# An antibody Fv against a Brevibacillus DUF2642 protein

The target is a DUF2642 domain-containing protein from Brevibacillus, possibly a single domain of it. The site spans the N-terminal helix and the neighbouring strands and loops.

Target sequence: MSFEDKLRSYLGETVEVITGYQVTTGVLIRVTDSTATILASAAPGYGSDQQVTFQQDRITYVRIV

Starting Fv: VH: QVQLQQSGAELMKPGASVKISCKATGYTFTNSIIEWVKQRPGHGLEWIGEILVEKGETHYNEKFKGKATFTADKSSNTAYMQLSSLTSEDSAVYYCARLRFIKTYFISYWGQGTSVTVSS VL: DIKMTQSPSSMYASLGERVTITCKASQDISNLLNWFQQKPGKSPKTLIYRASNLADGVPSRFSGSGSGQDYSLTISSLEYEDMGIYYCLQMFSETSTFGSGTKLEIK

Backbone model:
Amino acid sequence: MSFEDKLRSYLGETVEVITGYQVTTGVLIRVTDSTATILASAAPGYGSDQQVTFQQDRITYVRIV
Amino acid sequence: QVQLQQSGAELMKPGASVKISCKATGYTFTNSIIEWVKQRPGHGLEWIGEILVEKGETHYNEKFKGKATFTADKSSNTAYMQLSSLTSEDSAVYYCARLRFIKTYFISYWGQGTSVTVSS
Amino acid sequence: DIKMTQSPSSMYASLGERVTITCKASQDISNLLNWFQQKPGKSPKTLIYRASNLADGVPSRFSGSGSGQDYSLTISSLEYEDMGIYYCLQMFSETSTFGSGTKLEIK
Repeated sequence: MSFEDKLRSYLGETVEVITGYQVTTGVLIRVTDSTATILASAAPGYGSDQQVTFQQDRITYVRIV
Repeated sequence: QVQLQQSGAELMKPGASVKISCKATGYTFTNSIIEWVKQRPGHGLEWIGEILVEKGETHYNEKFKGKATFTADKSSNTAYMQLSSLTSEDSAVYYCARLRFIKTYFISYWGQGTSVTVSS
Repeated sequence: DIKMTQSPSSMYASLGERVTITCKASQDISNLLNWFQQKPGKSPKTLIYRASNLADGVPSRFSGSGSGQDYSLTISSLEYEDMGIYYCLQMFSETSTFGSGTKLEIK
């Protein structure tokens, strides 16, 4: 199973996306052949949820939380 | 409660363009994903594509690239699909639908459908 | 594109009968499969999501099962209101695809 296919199996799950030393948490909403998009929760009182798109080749790994 | 209200039936001539609206109420539109689906008699359901409303990002079924164009107006909570260069093959009922993705991943609610008829 | 092979294309069944409809995907879709019911003149209505989860407001006589490439929708005891066309949908790949539909009629 490719990384892309494994990632697609997580659609709709709350995931942590690790890019180097950074962790971004949100719901996985879209996977293309080169990207992944999550809806990241805003901190309370700090605006609205944001869609964040990652290049797959910059992702260290993804885990379900 | 979630509602998706689509614009009314359209009778069109070949070669024209039509714009179908899909007004959302009852949920937060700005972070939503709207799906578009085609249904012709005898051909079942076909996924046309989707729009990620917040940034206007669109993804199309390859079969519909150049035919369908999605837009959204966040101020009116309305998604749109424009169909160009209409032919008889475009005669169908078109649905907008809401993708629910938090702790799930499925089309949770469908608009009532918009009938488009292209006469020769 | 992932091809969804749905069977049967149509069927007749009696009230109270157990009904099973199947969809086979051309590759593993990791349970990202949904089932819809469409009654004449109406929009589709979601019955099952993620292969086996019952959508809100759907009667418990409906259930979904399967994994990998093979999925089934079951009606444990057919009721008159269950007539209509049933569709599966995979949302695993970048292009979502529907099965061809199953028309369910009651004798």

All structures and changes in binding here come from computation, not measurement. H: and L: mark the binder's heavy and light chains, each numbered sequentially, and residues without a prefix belong to the target. Each candidate is compared with the parent sequence, the best design so far.

In the starting model, H:F101 and H:Y105 cover a hydrophobic patch formed by L11, V27, I29 and L39. The light chain meets the helix around R8, while CDR-H2 reaches R30 and Q51.

## The helix and the adjoining hydrophobic patch

L:S93K is strongly disfavored by the calculation. The CDR-L3 serine only grazes R8, and with lysine the Fv has no reliable placement on the target. Repulsion between the new positive charge and R8 is a plausible cause. The serine stays.

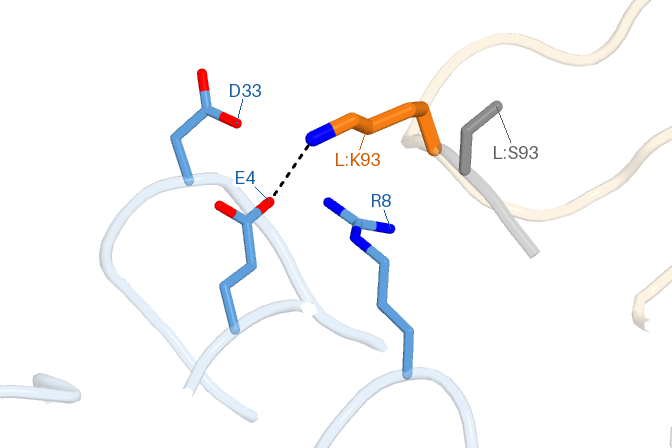
L:S93K beside E4, R8 and D33, with the old side chain in gray, the new one in orange and target residues in blue. In every panel, a dashed line is a polar contact in that particular model; the text goes by what most predictions agree on, which may be fewer bonds.

H:Y105N is predicted to impair binding severely. This CDR-H3 tyrosine lies against L11, G12 and I29 and hydrogen-bonds to the I29 backbone. The candidate yields no trustworthy complex, probably because asparagine is too short and polar to cover the patch and reach that backbone. Tyrosine is kept.

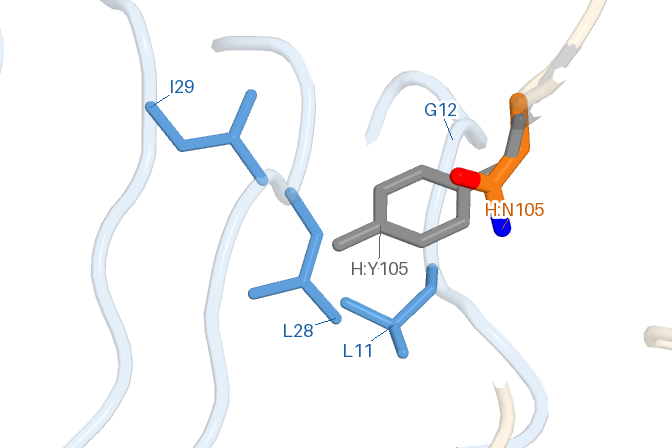
H:Y105N laid onto the parent's pose, with L11, G12, L28 and I29.

L:S93Y leaves predicted binding about the same. Where serine brushes R8, tyrosine brushes D5 and R8. Elsewhere, H:L52 gains packing against I29 and L:S30 loses its contact with S9. There seems to be room for a ring here but little for it to grip, and the parent sequence stands.

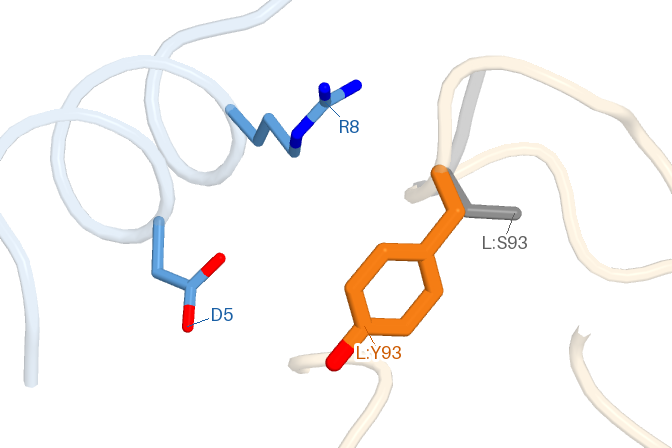
L:S93Y with D5 and R8.

The calculation disfavors L:F92I. In CDR-L3, phenylalanine rests on D5 and R8 of the helix. Isoleucine keeps the packing against R8 and the hydrogen bond from its own backbone to that residue, but loses D5. The shorter, branched side chain apparently cannot span the helical turn, and it is dropped.

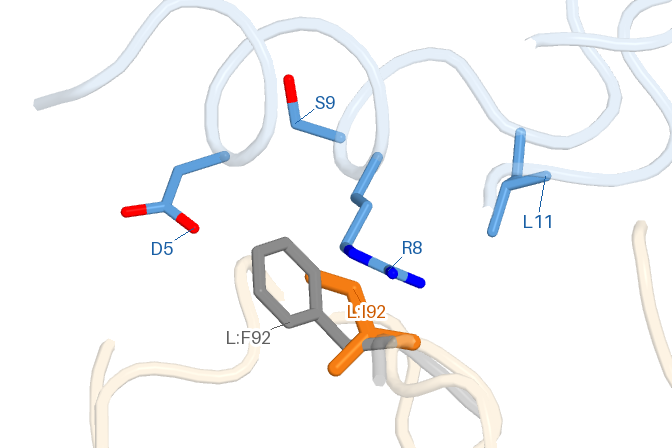
L:F92I with D5, R8, S9 and L11.

L:L32V is predicted to impair binding. The CDR-L1 leucine makes a hydrophobic contact with L11, whereas the valine candidate cannot be placed with confidence. Valine is a carbon shorter and may fall short of the target surface. Leucine remains.

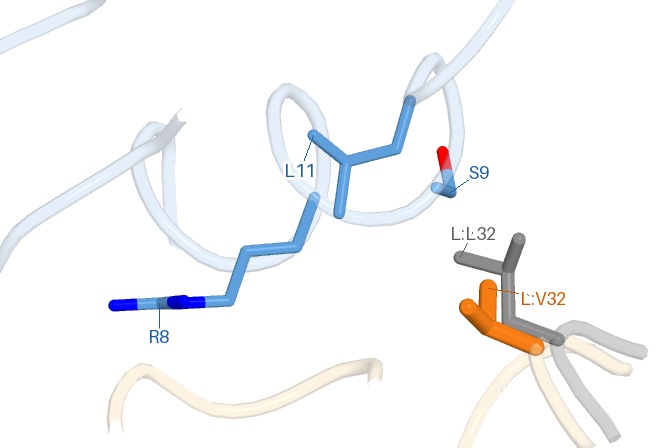
L:L32V with R8, S9 and L11.

## CDR-H2 and the aromatic contacts

H:E54Q is predicted to improve binding. The CDR-H2 glutamate hydrogen-bonds to the Q51 backbone. Glutamine keeps that bond, adds one to the D49 backbone and settles against Q50 and Q51. An amide can donate as well as accept hydrogen bonds, and removing a negative charge near D49 may also help. H:E54Q enters the parent sequence.

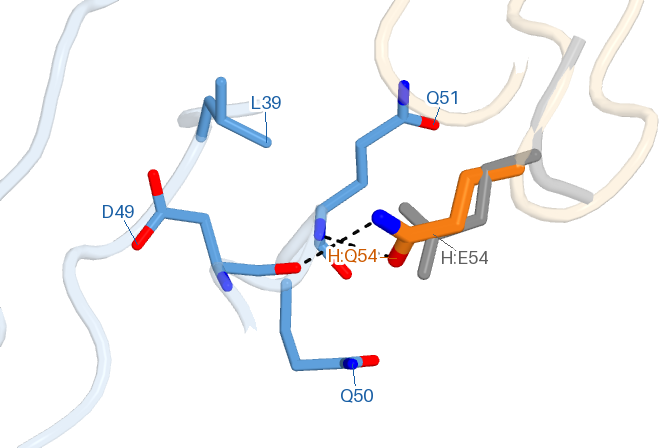
H:E54Q with L39, D49, Q50 and Q51.

For L:F92R, the prediction is greatly impaired binding. The parent's ring lies across D5 and R8, and no dependable pose emerges with arginine. Although arginine could in principle pair with D5, it removes the aromatic surface and puts a positive charge beside R8, either of which might be responsible. The mutation is discarded.

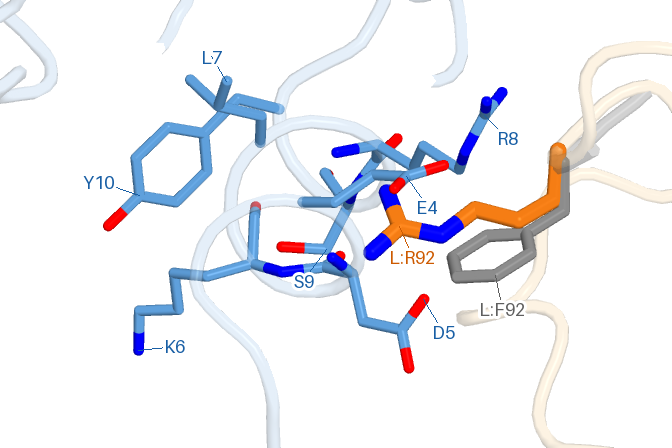
L:F92R laid onto the parent's pose, with E4, D5, K6, L7, R8, S9 and Y10.

The calculation is essentially indifferent to H:F101Y. In the current parent this CDR-H3 phenylalanine contacts I29 and L39. Tyrosine touches V27 as well, and H:K55 gains packing against Q51. The shared ring probably does the useful work, with the hydroxyl merely tolerated. Phenylalanine is retained.

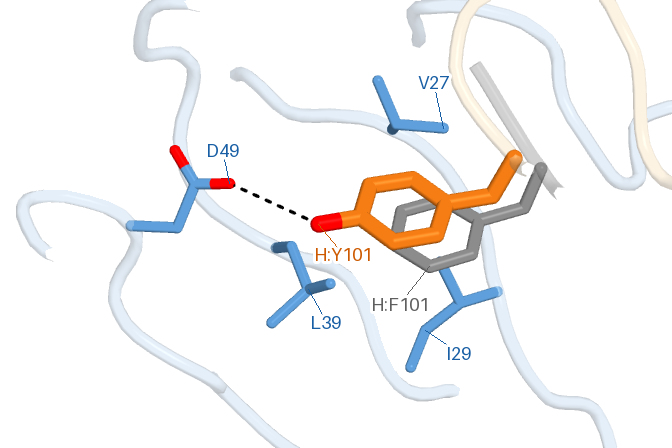
H:F101Y with V27, I29, L39 and D49.

H:Q54T is heavily disfavored by the calculation. Glutamine reaches the backbone of D49 and Q51 and lies along Q50 and Q51, while threonine leaves the binding mode uncertain. Both glutamate and glutamine reach the Q51 backbone, which suggests that this position needs length as well as polarity. Glutamine stays.

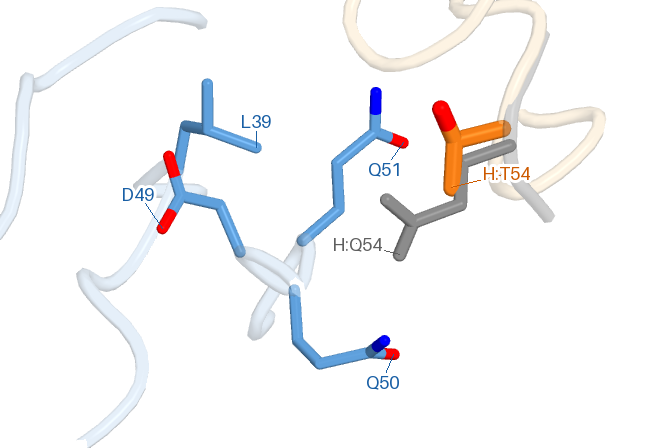
H:Q54T laid onto the parent's pose, with L39, D49, Q50 and Q51.

H:E57R is predicted to impair binding sharply. This CDR-H2 glutamate hydrogen-bonds to T53, and the arginine candidate has no convincing pose. Reversing the charge and lengthening the side chain may disrupt that bond, and may also be costly in a loop that faces R30. The parent sequence is unchanged.

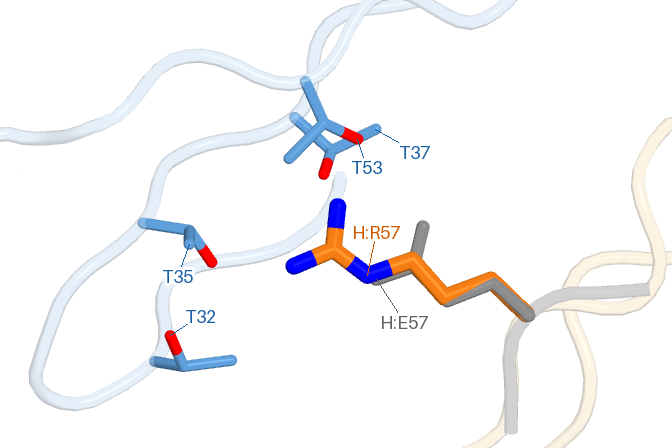
H:E57R laid onto the parent's pose, with T32, T35, T37 and T53.

With H:F101M, predicted binding is impaired. Phenylalanine bridges I29 and L39, but methionine holds only I29. Since tyrosine is tolerated, a broad, rigid ring appears to suit these strands better than a flexible hydrophobic chain. Methionine is not carried forward.

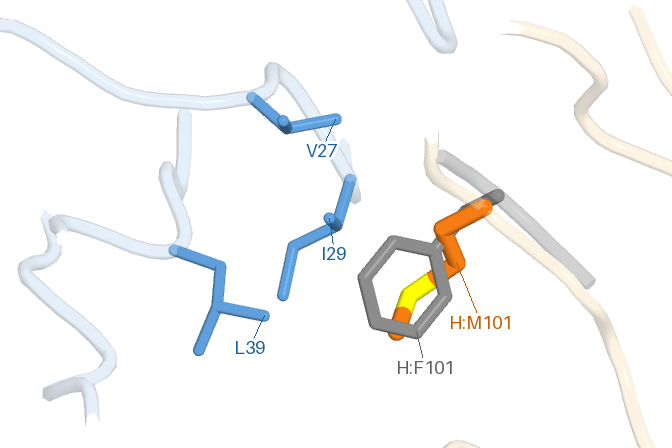
H:F101M with V27, I29 and L39.

## The CDR-H3 tip and the light-chain rim

The calculation favors H:I102R. Isoleucine in CDR-H3 only skims G12 and V27, whereas arginine forms a salt bridge with D49. The gain likely comes from replacing an underused hydrophobic group with one long enough, and suitably charged, to reach an acidic loop residue. This candidate becomes the parent sequence.

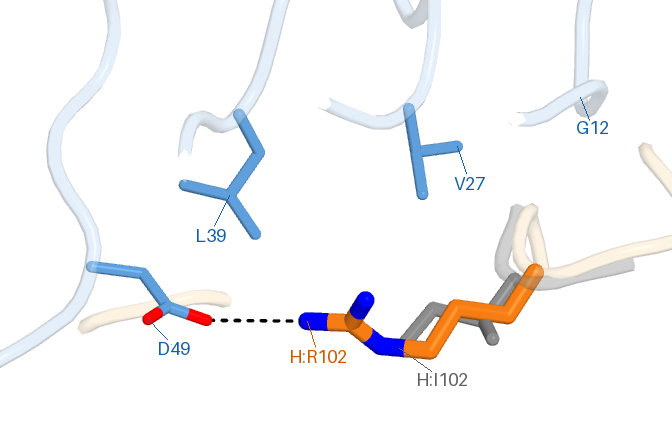
H:I102R with G12, V27, L39 and D49.

L:D28F makes no appreciable difference to predicted binding. The CDR-L1 aspartate has no persistent partner on the target, and phenylalanine reaches M1. Chain ends are often mobile, so that contact may be worth little. The aspartate is kept.

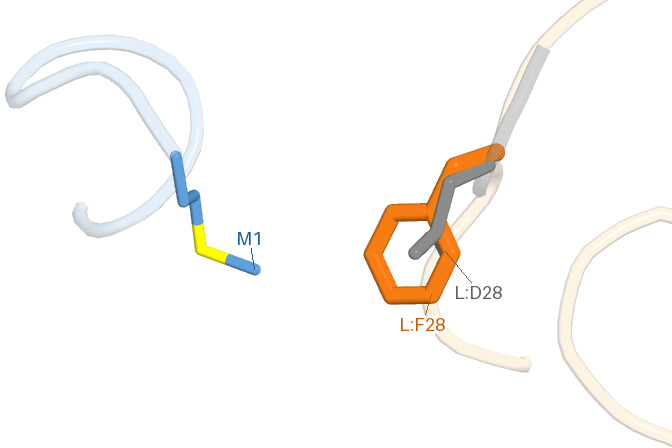
L:D28F with M1.

L:F92L is disfavored by the calculation. Like isoleucine, leucine preserves the packing and backbone hydrogen bond with R8 but gives up phenylalanine's contact with D5. The same loss with differently branched side chains points to the reach and flat face of the ring as what matters. Phenylalanine stays.

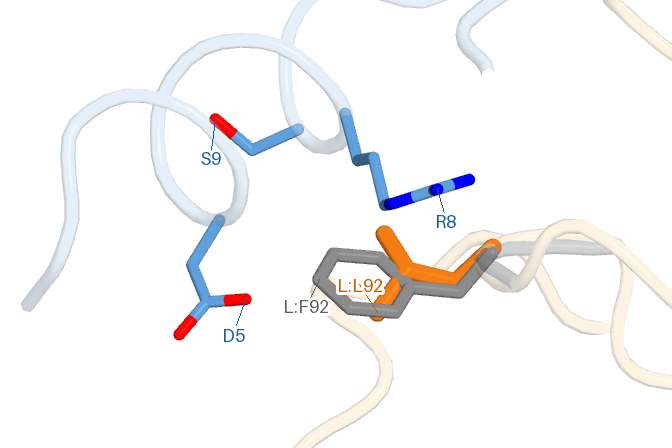
L:F92L with D5, R8 and S9.

H:K103R is about neutral in the calculation. With either lysine or arginine, this CDR-H3 position binds G12 through a backbone-to-backbone hydrogen bond. Exchanging the basic side chains adds no contact, and the mutation is not adopted.

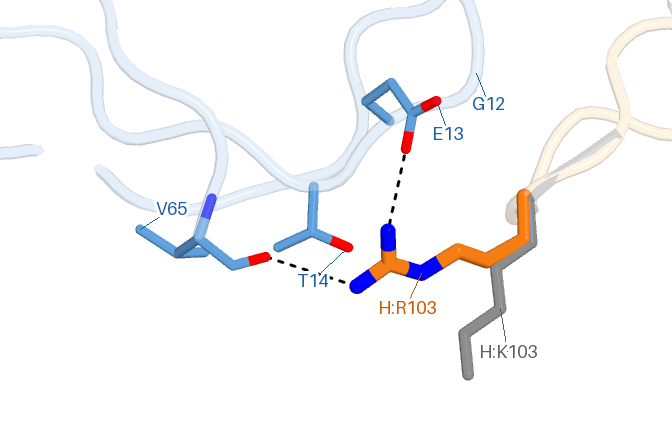
H:K103R with G12, E13, T14 and V65.

H:K103P is predicted to improve binding. Proline, which has no backbone NH, loses the bond to G12 and makes no lasting target contact. Elsewhere, the H:T30 backbone gains a hydrogen bond to Q51, H:E57 forms a salt bridge with R30, and H:L52 shifts from Q51 to R30. Packing of H:N31 against L39 and of H:I33 against I29 disappears. The local contacts do not explain the gain, though proline may stiffen CDR-H3 in a shape that seats the heavy chain better. H:K103P joins the parent sequence.

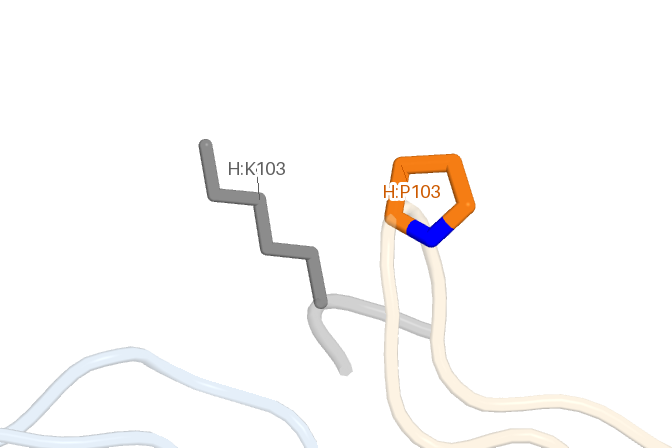
H:K103P, with the earlier binder laid onto the new pose and no target residue near enough to draw.

The calculation disfavors L:S93I. In this parent the serine's backbone hydrogen-bonds to R8, and isoleucine replaces that bond with packing. H:I33 and H:E35 gain contacts with R30, and H:Q54 bonds to the Q51 backbone. However, the H:E57 salt bridge to R30 is lost, as is packing of H:Y105 against L11 and of L:L32 against S9. Tyrosine is tolerated here in an earlier parent, so branching close to the backbone is a likelier cause than size alone. Serine is retained.

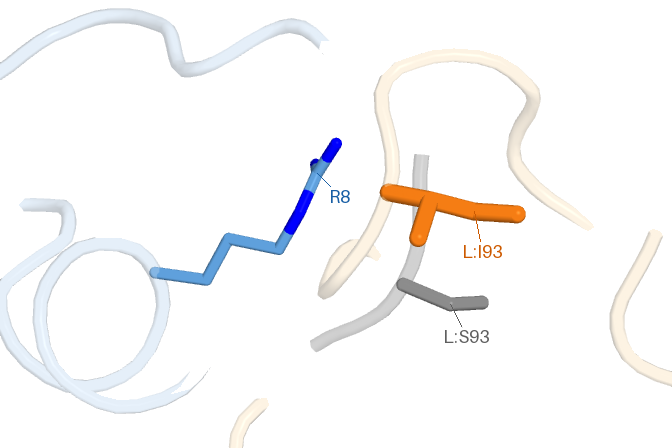
L:S93I with R8.

## The whole interface

The best design carries H:E54Q, H:I102R and H:K103P. The calculation strongly favors it over the starting Fv, and its interface is predicted with confidence.

Final Fv: VH: QVQLQQSGAELMKPGASVKISCKATGYTFTNSIIEWVKQRPGHGLEWIGEILVQKGETHYNEKFKGKATFTADKSSNTAYMQLSSLTSEDSAVYYCARLRFRPTYFISYWGQGTSVTVSS VL: DIKMTQSPSSMYASLGERVTITCKASQDISNLLNWFQQKPGKSPKTLIYRASNLADGVPSRFSGSGSGQDYSLTISSLEYEDMGIYYCLQMFSETSTFGSGTKLEIK

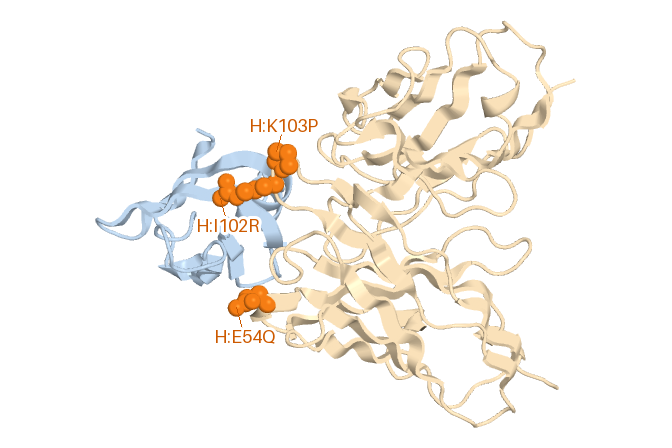
The final complex, with the target in pale blue, the binder in pale orange and side chains that differ from the start as orange spheres.

Against this target, the predictions favor an aromatic core. H:Y105 covers L11, G12 and I29 while bonding to the I29 backbone, a phenylalanine or tyrosine at H:101 spans I29 and L39, and L:F92 lies across D5, R8 and S9. Nearby, L:32 fares better as leucine than as valine, and it rests against S9 in the final model.

Around that core, they favor long polar side chains and complementary charges. H:R102 pairs with D49, and in the final model it also lies against V27 and L39 and bonds to the L39 backbone. H:E57 pairs with R30, and L:R50, which no candidate alters, pairs with E13. Glutamine is preferred at H:54, although its final contact is packing against Q51 without the earlier hydrogen bonds. Proline is preferred at H:103, presumably for loop shape.

The predictions argue against replacing the core rings with non-aromatic side chains, against threonine at H:54 or isoleucine at L:93, and against positive residues at L:92, L:93 or H:57, close to the target's R8 and R30. Extra aromatic groups on the rim, at L:28 or L:93, bring no predicted benefit.